# Designing a nanobody against a KaiB domain protein

The target was a bacterial KaiB domain protein, named for its likeness to KaiB of the cyanobacterial circadian clock.

Target sequence: MNDTSTDAGAKKVWNLRLYIAGDSPKSRAALANLEKMCERHLPGRYTIEVIDLVKRPELAKAHQILAIPTLIREVPEPIKRVIGDLSDESKALLNLDLDALELPGDS

Starting nanobody: EVQLVESGGGLVQPGGSLTLSCAASGFTSSISYMAWYRQAPGKKRELVAYIISDGDTDYMKSVKGRFTISRDNAKNSVYLQMNSLRAEDTAVYYCAANSSSRPLLYWGQGTLVTVSS

The two are predicted to dock like this:
Amino acid sequence: MNDTSTDAGAKKVWNLRLYIAGDSPKSRAALANLEKMCERHLPGRYTIEVIDLVKRPELAKAHQILAIPTLIREVPEPIKRVIGDLSDESKALLNLDLDALELPGDS
Amino acid sequence: EVQLVESGGGLVQPGGSLTLSCAASGFTSSISYMAWYRQAPGKKRELVAYIISDGDTDYMKSVKGRFTISRDNAKNSVYLQMNSLRAEDTAVYYCAANSSSRPLLYWGQGTLVTVSS
């Protein structure tokens, strides 16, 4: 795609799914880290759906969830997956293509 | 209590049209994101279209040009005009919304759309 004014993912609202297994410290950390990262980089332009695989175990196979917690960006395409509690924001951003991040170079 | 109530589903022939409506109530802050999702039997739920409070919209590729999402902020309602319907559009359609104060989606009960000759 050569039209940069309409690039996929630019300015779109992100639909995010966070797959967890019960109320664990790792699951709580993943949600907190996800919310913090998204408010910093996508304020007002994301939604989160939390799927508890203890309550809905059939969804692990249906969505190929091999580890918990797992974050999936369903929209925009392409679909992206990040495993873990998102404690390493730089690694999570790289895996989610949050390249529009404006980090201060000297802070 | 937040409620999303869909209506307008039904049986329609290929090439036909339907308008889906969703009325939201019970939100304590302004509604930011409103959207339609659909789920066909045996398939994953998929985003069809969204509209946010600033009027920005987007559509899945297979419905672009055939479906139009709109909202009425005074009524806290979202609409999906579906034209040129095809058999593959057959699904339960779900309304979803969040408020400006939290990112978690609320979901309606769904309305069935069947496209069949």

The target site centered on the strand from Tyr46 to Val50. Around it lay a helix carrying Leu31, Glu35 and Glu39, and loops carrying Val13, Gly44 and Arg45.

Numbering ran sequentially along each chain, without an antibody scheme. All structures and binding outcomes were computed, not measured.

## 1. P103R

The first swap replaced Pro103 in the binder's CDR3 loop, whose contacts were unknown because the starting design had no reliable placement. With that design as the baseline, P103R raised predicted affinity and was carried forward.

Arg103 formed a salt bridge with target Glu39 and rested against Gly44 and Tyr46, while its backbone hydrogen-bonded to Thr47 and the Ile48 backbone. The charge pairing probably helped, as may have losing proline, which restricts the backbone and lacks an amide hydrogen.

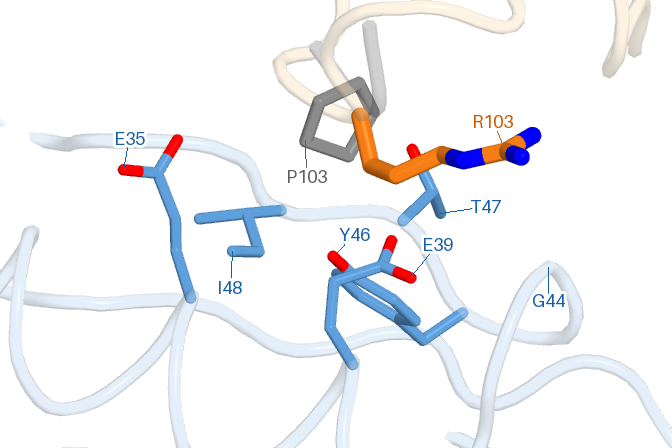
P103R is shown with the old side chain gray, the new one orange, and target residues including Glu39, Tyr46 and Ile48 blue. Each close-up shows one of several predicted models, with close polar atoms joined by dashes; the description keeps to bonds found in a majority of the models.

## 2. R103F

This mutant put an aromatic ring where binder Arg103 had paired with target Glu39. R103F made for a far worse predicted binder, with no dependable pose. Phenylalanine presumably kept the bulk without the compensating charge.

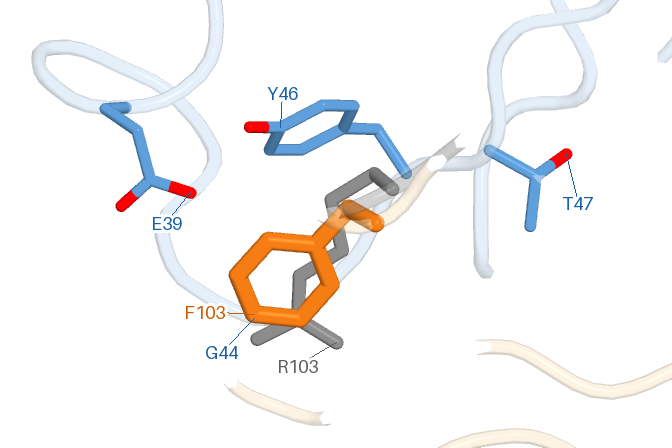
R103F is shown beside target Glu39, Gly44, Tyr46 and Thr47.

## 3. L104F

The swap enlarged Leu104, a CDR3 residue nestled against target Leu31 and Ile48. Relative to the best design so far, L104F greatly weakened the modeled association. No clear pose emerged, perhaps because the ring was too large for this hydrophobic patch.

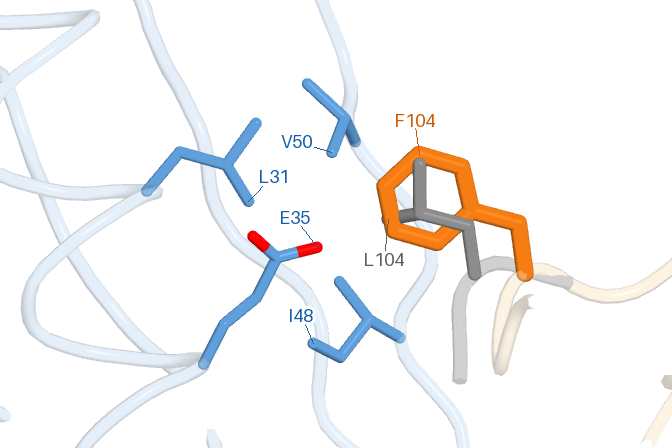
L104F is shown with target Leu31, Glu35, Ile48 and Val50.

## 4. R103M

Methionine replaced binder Arg103, which had reached target Glu39 and leaned on Gly44 and Tyr46. With R103M in place, predicted binding fell, though less than with phenylalanine. The placement was uncertain, suggesting that a long, flexible side chain could not substitute for arginine's charge.

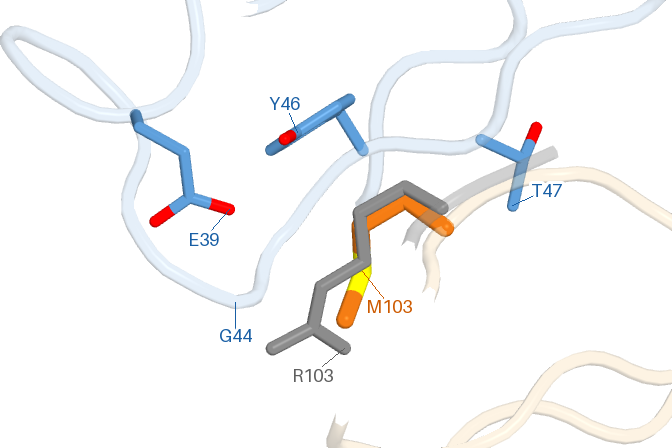
R103M appears near target Glu39, Gly44, Tyr46 and Thr47.

## 5. Y33F, S53A, D56S

Tyr33 in CDR1 had touched target Val13 and Thr47. In CDR2, Ser53 had no lasting contact, while Asp56 formed a salt bridge with target Arg45. With the best design so far as the baseline, Y33F, S53A and D56S sharply lowered predicted affinity. The mutant had no reliable pose, and the loss of two hydroxyls could not be separated from the loss of a charge.

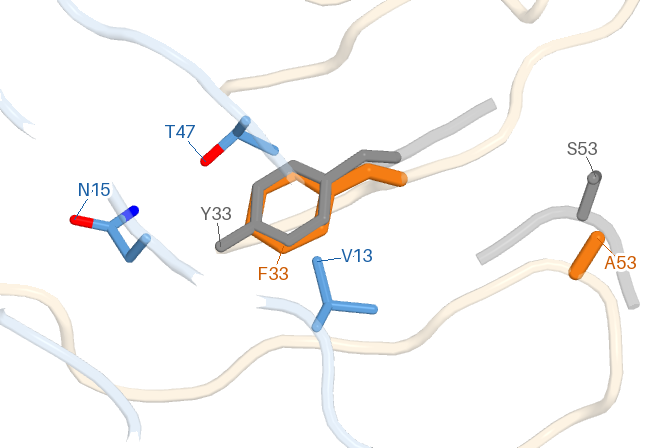
Y33F and S53A are shown with target Val13, Asn15 and Thr47.

## 6. Y33G, D58S, L104G

These swaps trimmed binder Tyr33, Asp58 and Leu104. Asp58 had paired with target Lys12, and the other two had covered target Val13, Thr47, Leu31 and Ile48. Together the swaps made for a much worse predicted binder that could not be placed with confidence. Lost packing, lost charge and looser loops could all have contributed.

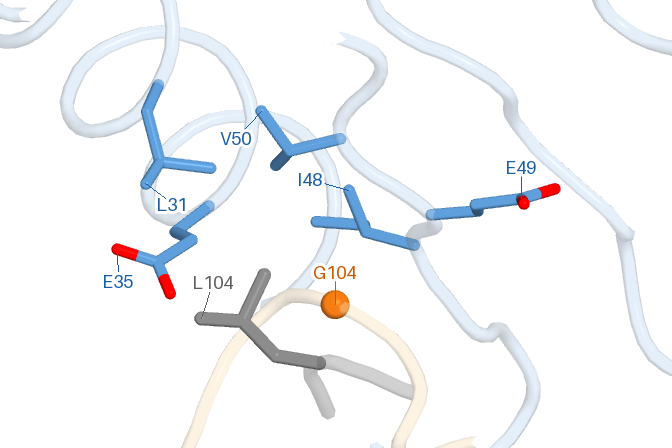
L104G is laid onto the earlier pose, near target Leu31, Ile48 and Val50.

## 7. R103L

Leucine replaced binder Arg103, the partner of target Glu39. Relative to the best design so far, R103L greatly weakened the computed association and left no trustworthy pose. Once again, a hydrophobic side chain seemed a poor match for this acidic neighborhood.

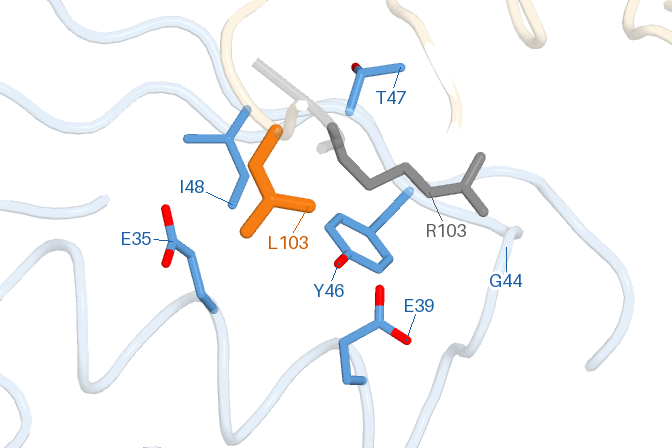
R103L is shown with target Glu35, Glu39, Tyr46 and Ile48.

## 8. Y33K

This swap introduced a positive charge where binder Tyr33 had lain against target Val13 and Thr47. With Y33K in place, predicted binding fell steeply, and no convincing complex remained. Burying a charge against these uncharged residues was probably costly.

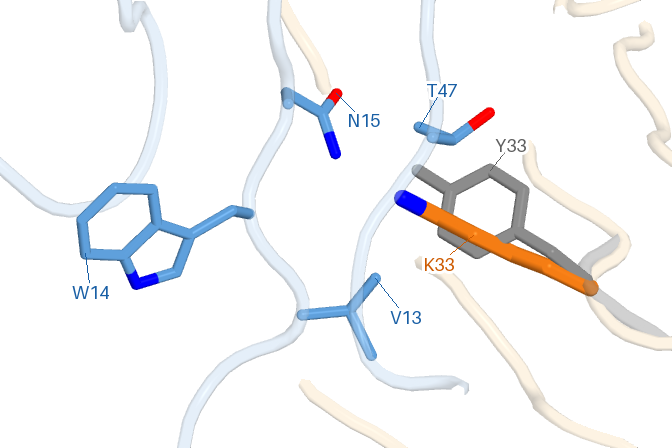
Y33K is laid onto the earlier pose, beside target Val13, Trp14, Asn15 and Thr47.

## 9. D56S

Serine replaced binder Asp56, the salt-bridge partner of target Arg45, this time alone. Compared with the best design so far, D56S sharply lowered predicted affinity and left the pose unresolved. The charge pair therefore looked important, and its loss could have been enough to explain mutant 5.

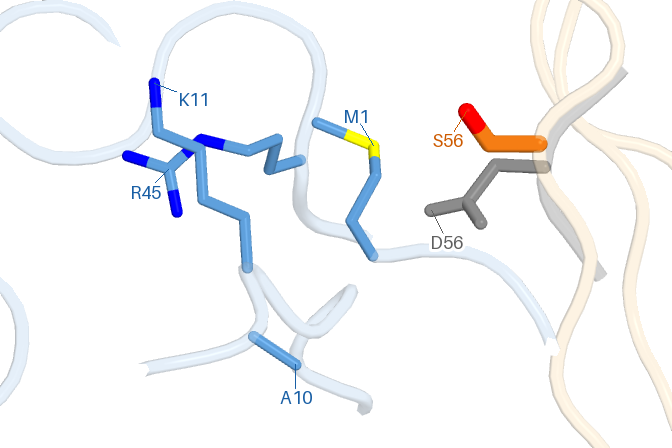
D56S is shown with target Met1, Ala10, Lys11 and Arg45.

## 10. Y33H, R102P, R103E

Binder Tyr33 had contacted target Val13 and Thr47, while binder Arg102 and Arg103 paired with target Glu35 and Glu39. Y33H, R102P and R103E made for a far worse predicted binder with no settled pose. Removing two positive charges and adding a negative one beside the acidic helix was a plausible cause, though no swap was isolated.

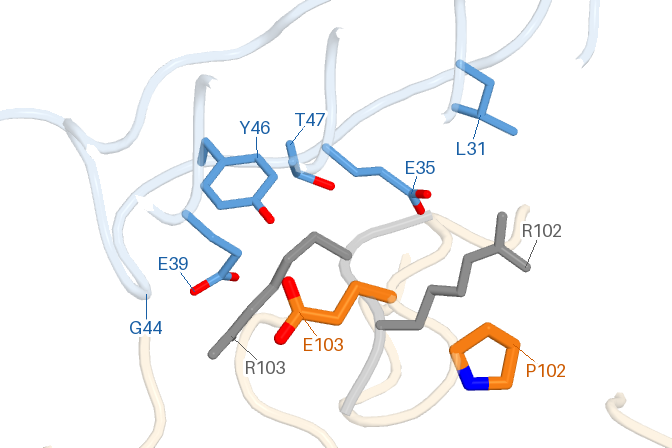
R103E and R102P are laid onto the earlier pose, near target Glu35, Glu39 and Tyr46.

## 11. Y50I

Isoleucine replaced Tyr50 in CDR2, which had pressed against target Val13 and hydrogen-bonded to its backbone. Relative to the best design so far, Y50I greatly weakened the predicted association. No reliable placement survived, possibly because isoleucine lacked both the reach and the hydroxyl.

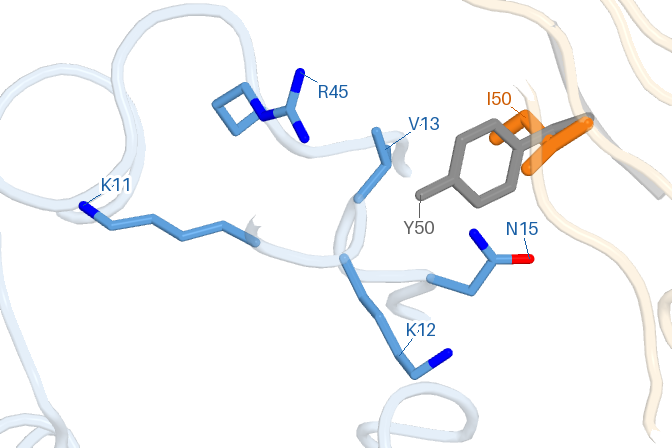
Y50I is laid onto the earlier pose, near target Lys12, Val13 and Asn15.

## 12. Y33I, I52V, R103G

Three binder side chains shrank. Tyr33 had touched target Val13 and Thr47, Ile52 had grazed target Val13 and Arg45, and Arg103 had paired with target Glu39. With these swaps in place, predicted binding rose, and this mutant became the best design so far.

Ile33 contacted target Val13, Arg45, Tyr46 and Thr47, while Val52 remained peripheral. Gly103 gave up the salt bridge but kept the backbone bond to target Ile48. Elsewhere, binder Ser32 gained a hydrogen bond to the target Gly44 backbone, and binder Lys44 paired with target Glu74, though near the like-charged Arg17. Binder Tyr37 and Asp58 lost their links to target Asn15 and Lys12.

Smaller residues may have let the loops settle differently along the strand, but no single swap could be credited.

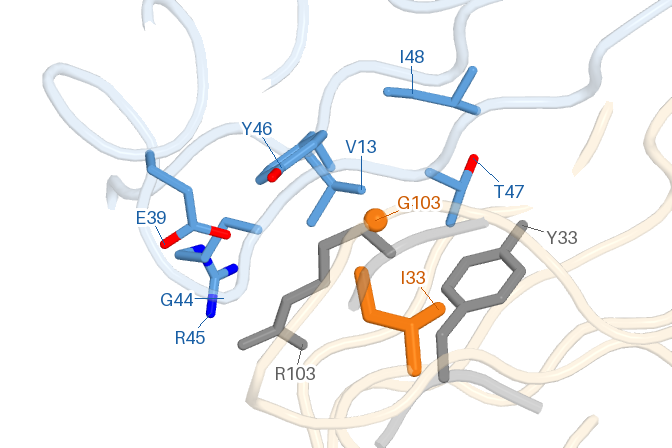
R103G and Y33I are shown with target Val13, Glu39 and Gly44 through Ile48.

## 13. I33F, D56S, G103R

Binder Ile33 had lain along the target strand, Asp56 had paired with target Arg45, and Gly103 had bonded to target Ile48. With the new best design as the baseline, I33F, D56S and G103R sharply lowered predicted affinity. No dependable pose remained. D56S was a likely contributor, having been harmful alone.

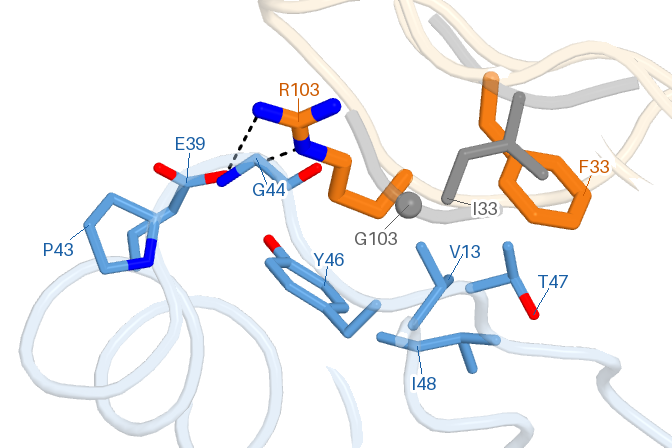
G103R and I33F are shown with target Val13, Glu39, Tyr46 and Thr47.

## 14. L105Q

Glutamine replaced Leu105 in CDR3, which had rested on target Thr47 and Ile48 and shared a backbone hydrogen bond with the latter. L105Q made for a much worse predicted binder, without a clear pose. Glutamine could in principle make the same backbone bond, so lost hydrophobic packing was the likelier cause.

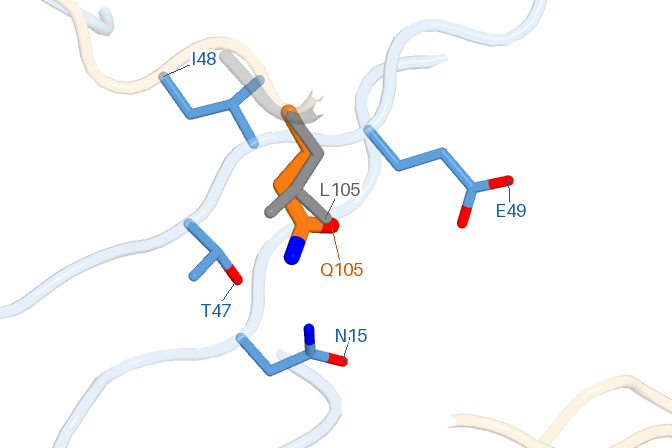
L105Q is shown beside target Asn15, Thr47, Ile48 and Glu49.

## 15. L104V

This swap shortened binder Leu104, which by now touched only target Val50. Relative to the best design so far, L104V strengthened the predicted association and was kept.

Val104 contacted target Leu31, Ile48 and Val50, and the binder's Gly103 backbone gained a hydrogen bond to target Glu35. Compact and inclined to strand conformations, valine probably fitted the patch more snugly.

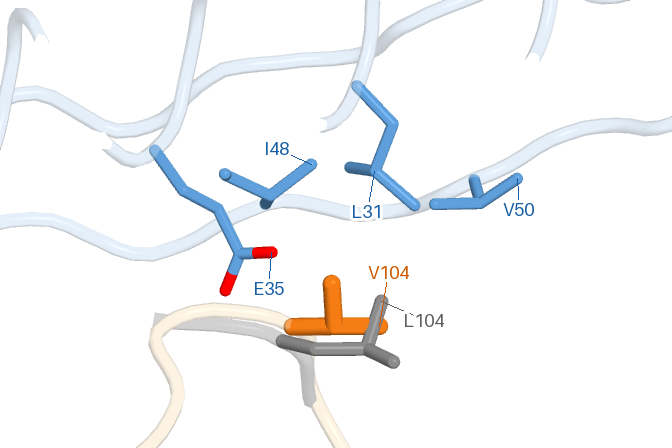
L104V is shown with target Leu31, Glu35, Ile48 and Val50.

## 16. S32G, D54N, G103E

Binder Ser32 had hydrogen-bonded to target Gly44, Asp54 had paired with target Arg45, and the Gly103 backbone had bonded to target Glu35 and Ile48. With S32G, D54N and G103E in place, predicted binding fell steeply, and the placement became unreliable. Lost polar contacts and repulsion from the acidic helix were both plausible reasons.

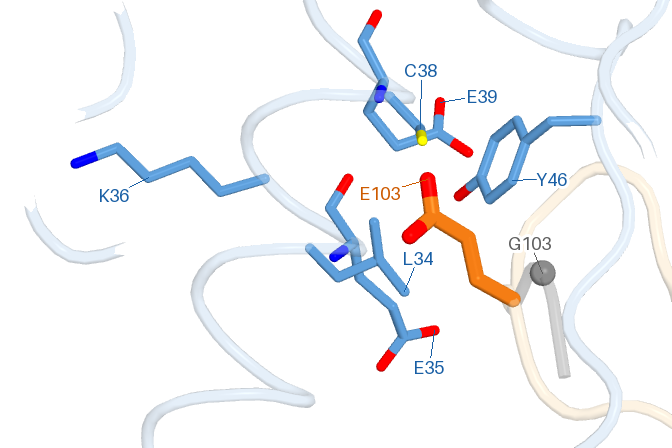
G103E is laid onto the earlier pose, near target Glu35, Glu39 and Tyr46.

## 17. D56S, G103R, V104L

Binder Asp56 had paired with target Arg45, Gly103 had bonded to target Glu35 and Ile48, and Val104 had filled the hydrophobic patch. Compared with the best design so far, D56S, G103R and V104L sharply lowered predicted affinity.

This mutant still had a defined pose. Ser56 made only a hydrogen bond to target Arg45. Arg103 regained target Glu39 and Tyr46 but lacked both backbone bonds, and Leu104 missed target Leu31. Elsewhere, the binder gained contacts with target Val13 and Asn15 and lost its bond to Gly44. The gains apparently did not offset the losses.

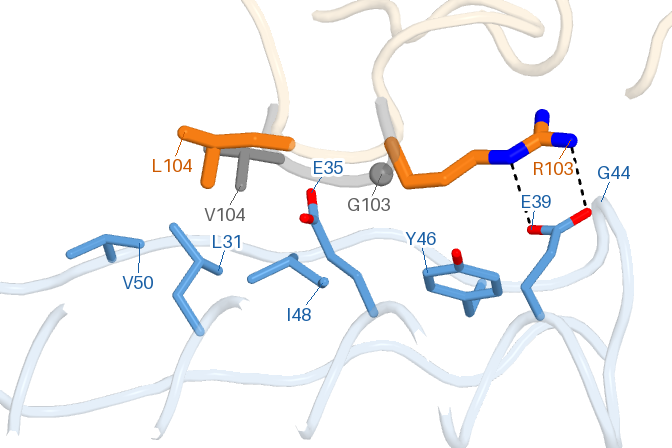
G103R and V104L are shown with target Leu31, Glu39, Tyr46, Ile48 and Val50.

## The final design and what the predictions favored

Mutant 15 was the best overall, differing from the start by Y33I, I52V, P103G and L104V. It was predicted to bind far better than the starting nanobody, with moderate confidence in the modeled interface.

Final sequence: EVQLVESGGGLVQPGGSLTLSCAASGFTSSISIMAWYRQAPGKKRELVAYIVSDGDTDYMKSVKGRFTISRDNAKNSVYLQMNSLRAEDTAVYYCAANSSSRGVLYWGQGTLVTVSS

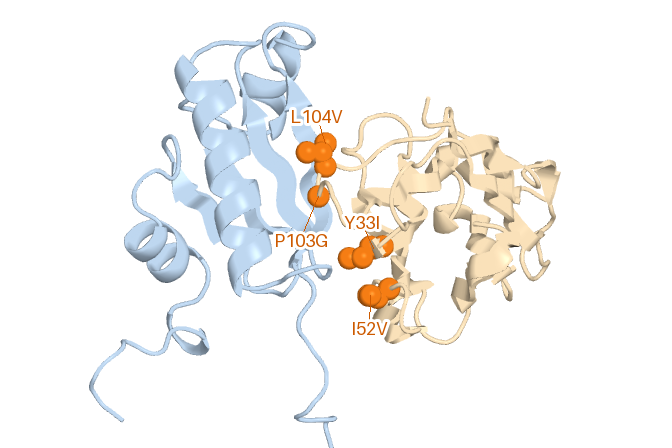
The final complex is shown with the target pale blue, the binder pale orange, and side chains that differ from the start as orange spheres.

The predictions favored a CDR3 that paired with the target strand, with binder positions 103 and 105 making backbone bonds to target Ile48. Position 104 did best with a compact hydrophobic valine and poorly with phenylalanine, while 105 preferred leucine to polar glutamine. Position 103 accepted arginine, or glycine alongside Ile33 and Val52. Proline and large hydrophobic residues were disfavored there, and glutamate appeared only in losing combinations.

Outside CDR3, the predictions favored uncharged packing at binder position 33, with isoleucine in the best design and lysine to be avoided. They also favored keeping binder Tyr50 against target Val13, and acidic residues facing target Arg45, with firmer evidence for binder Asp56 than for Asp54.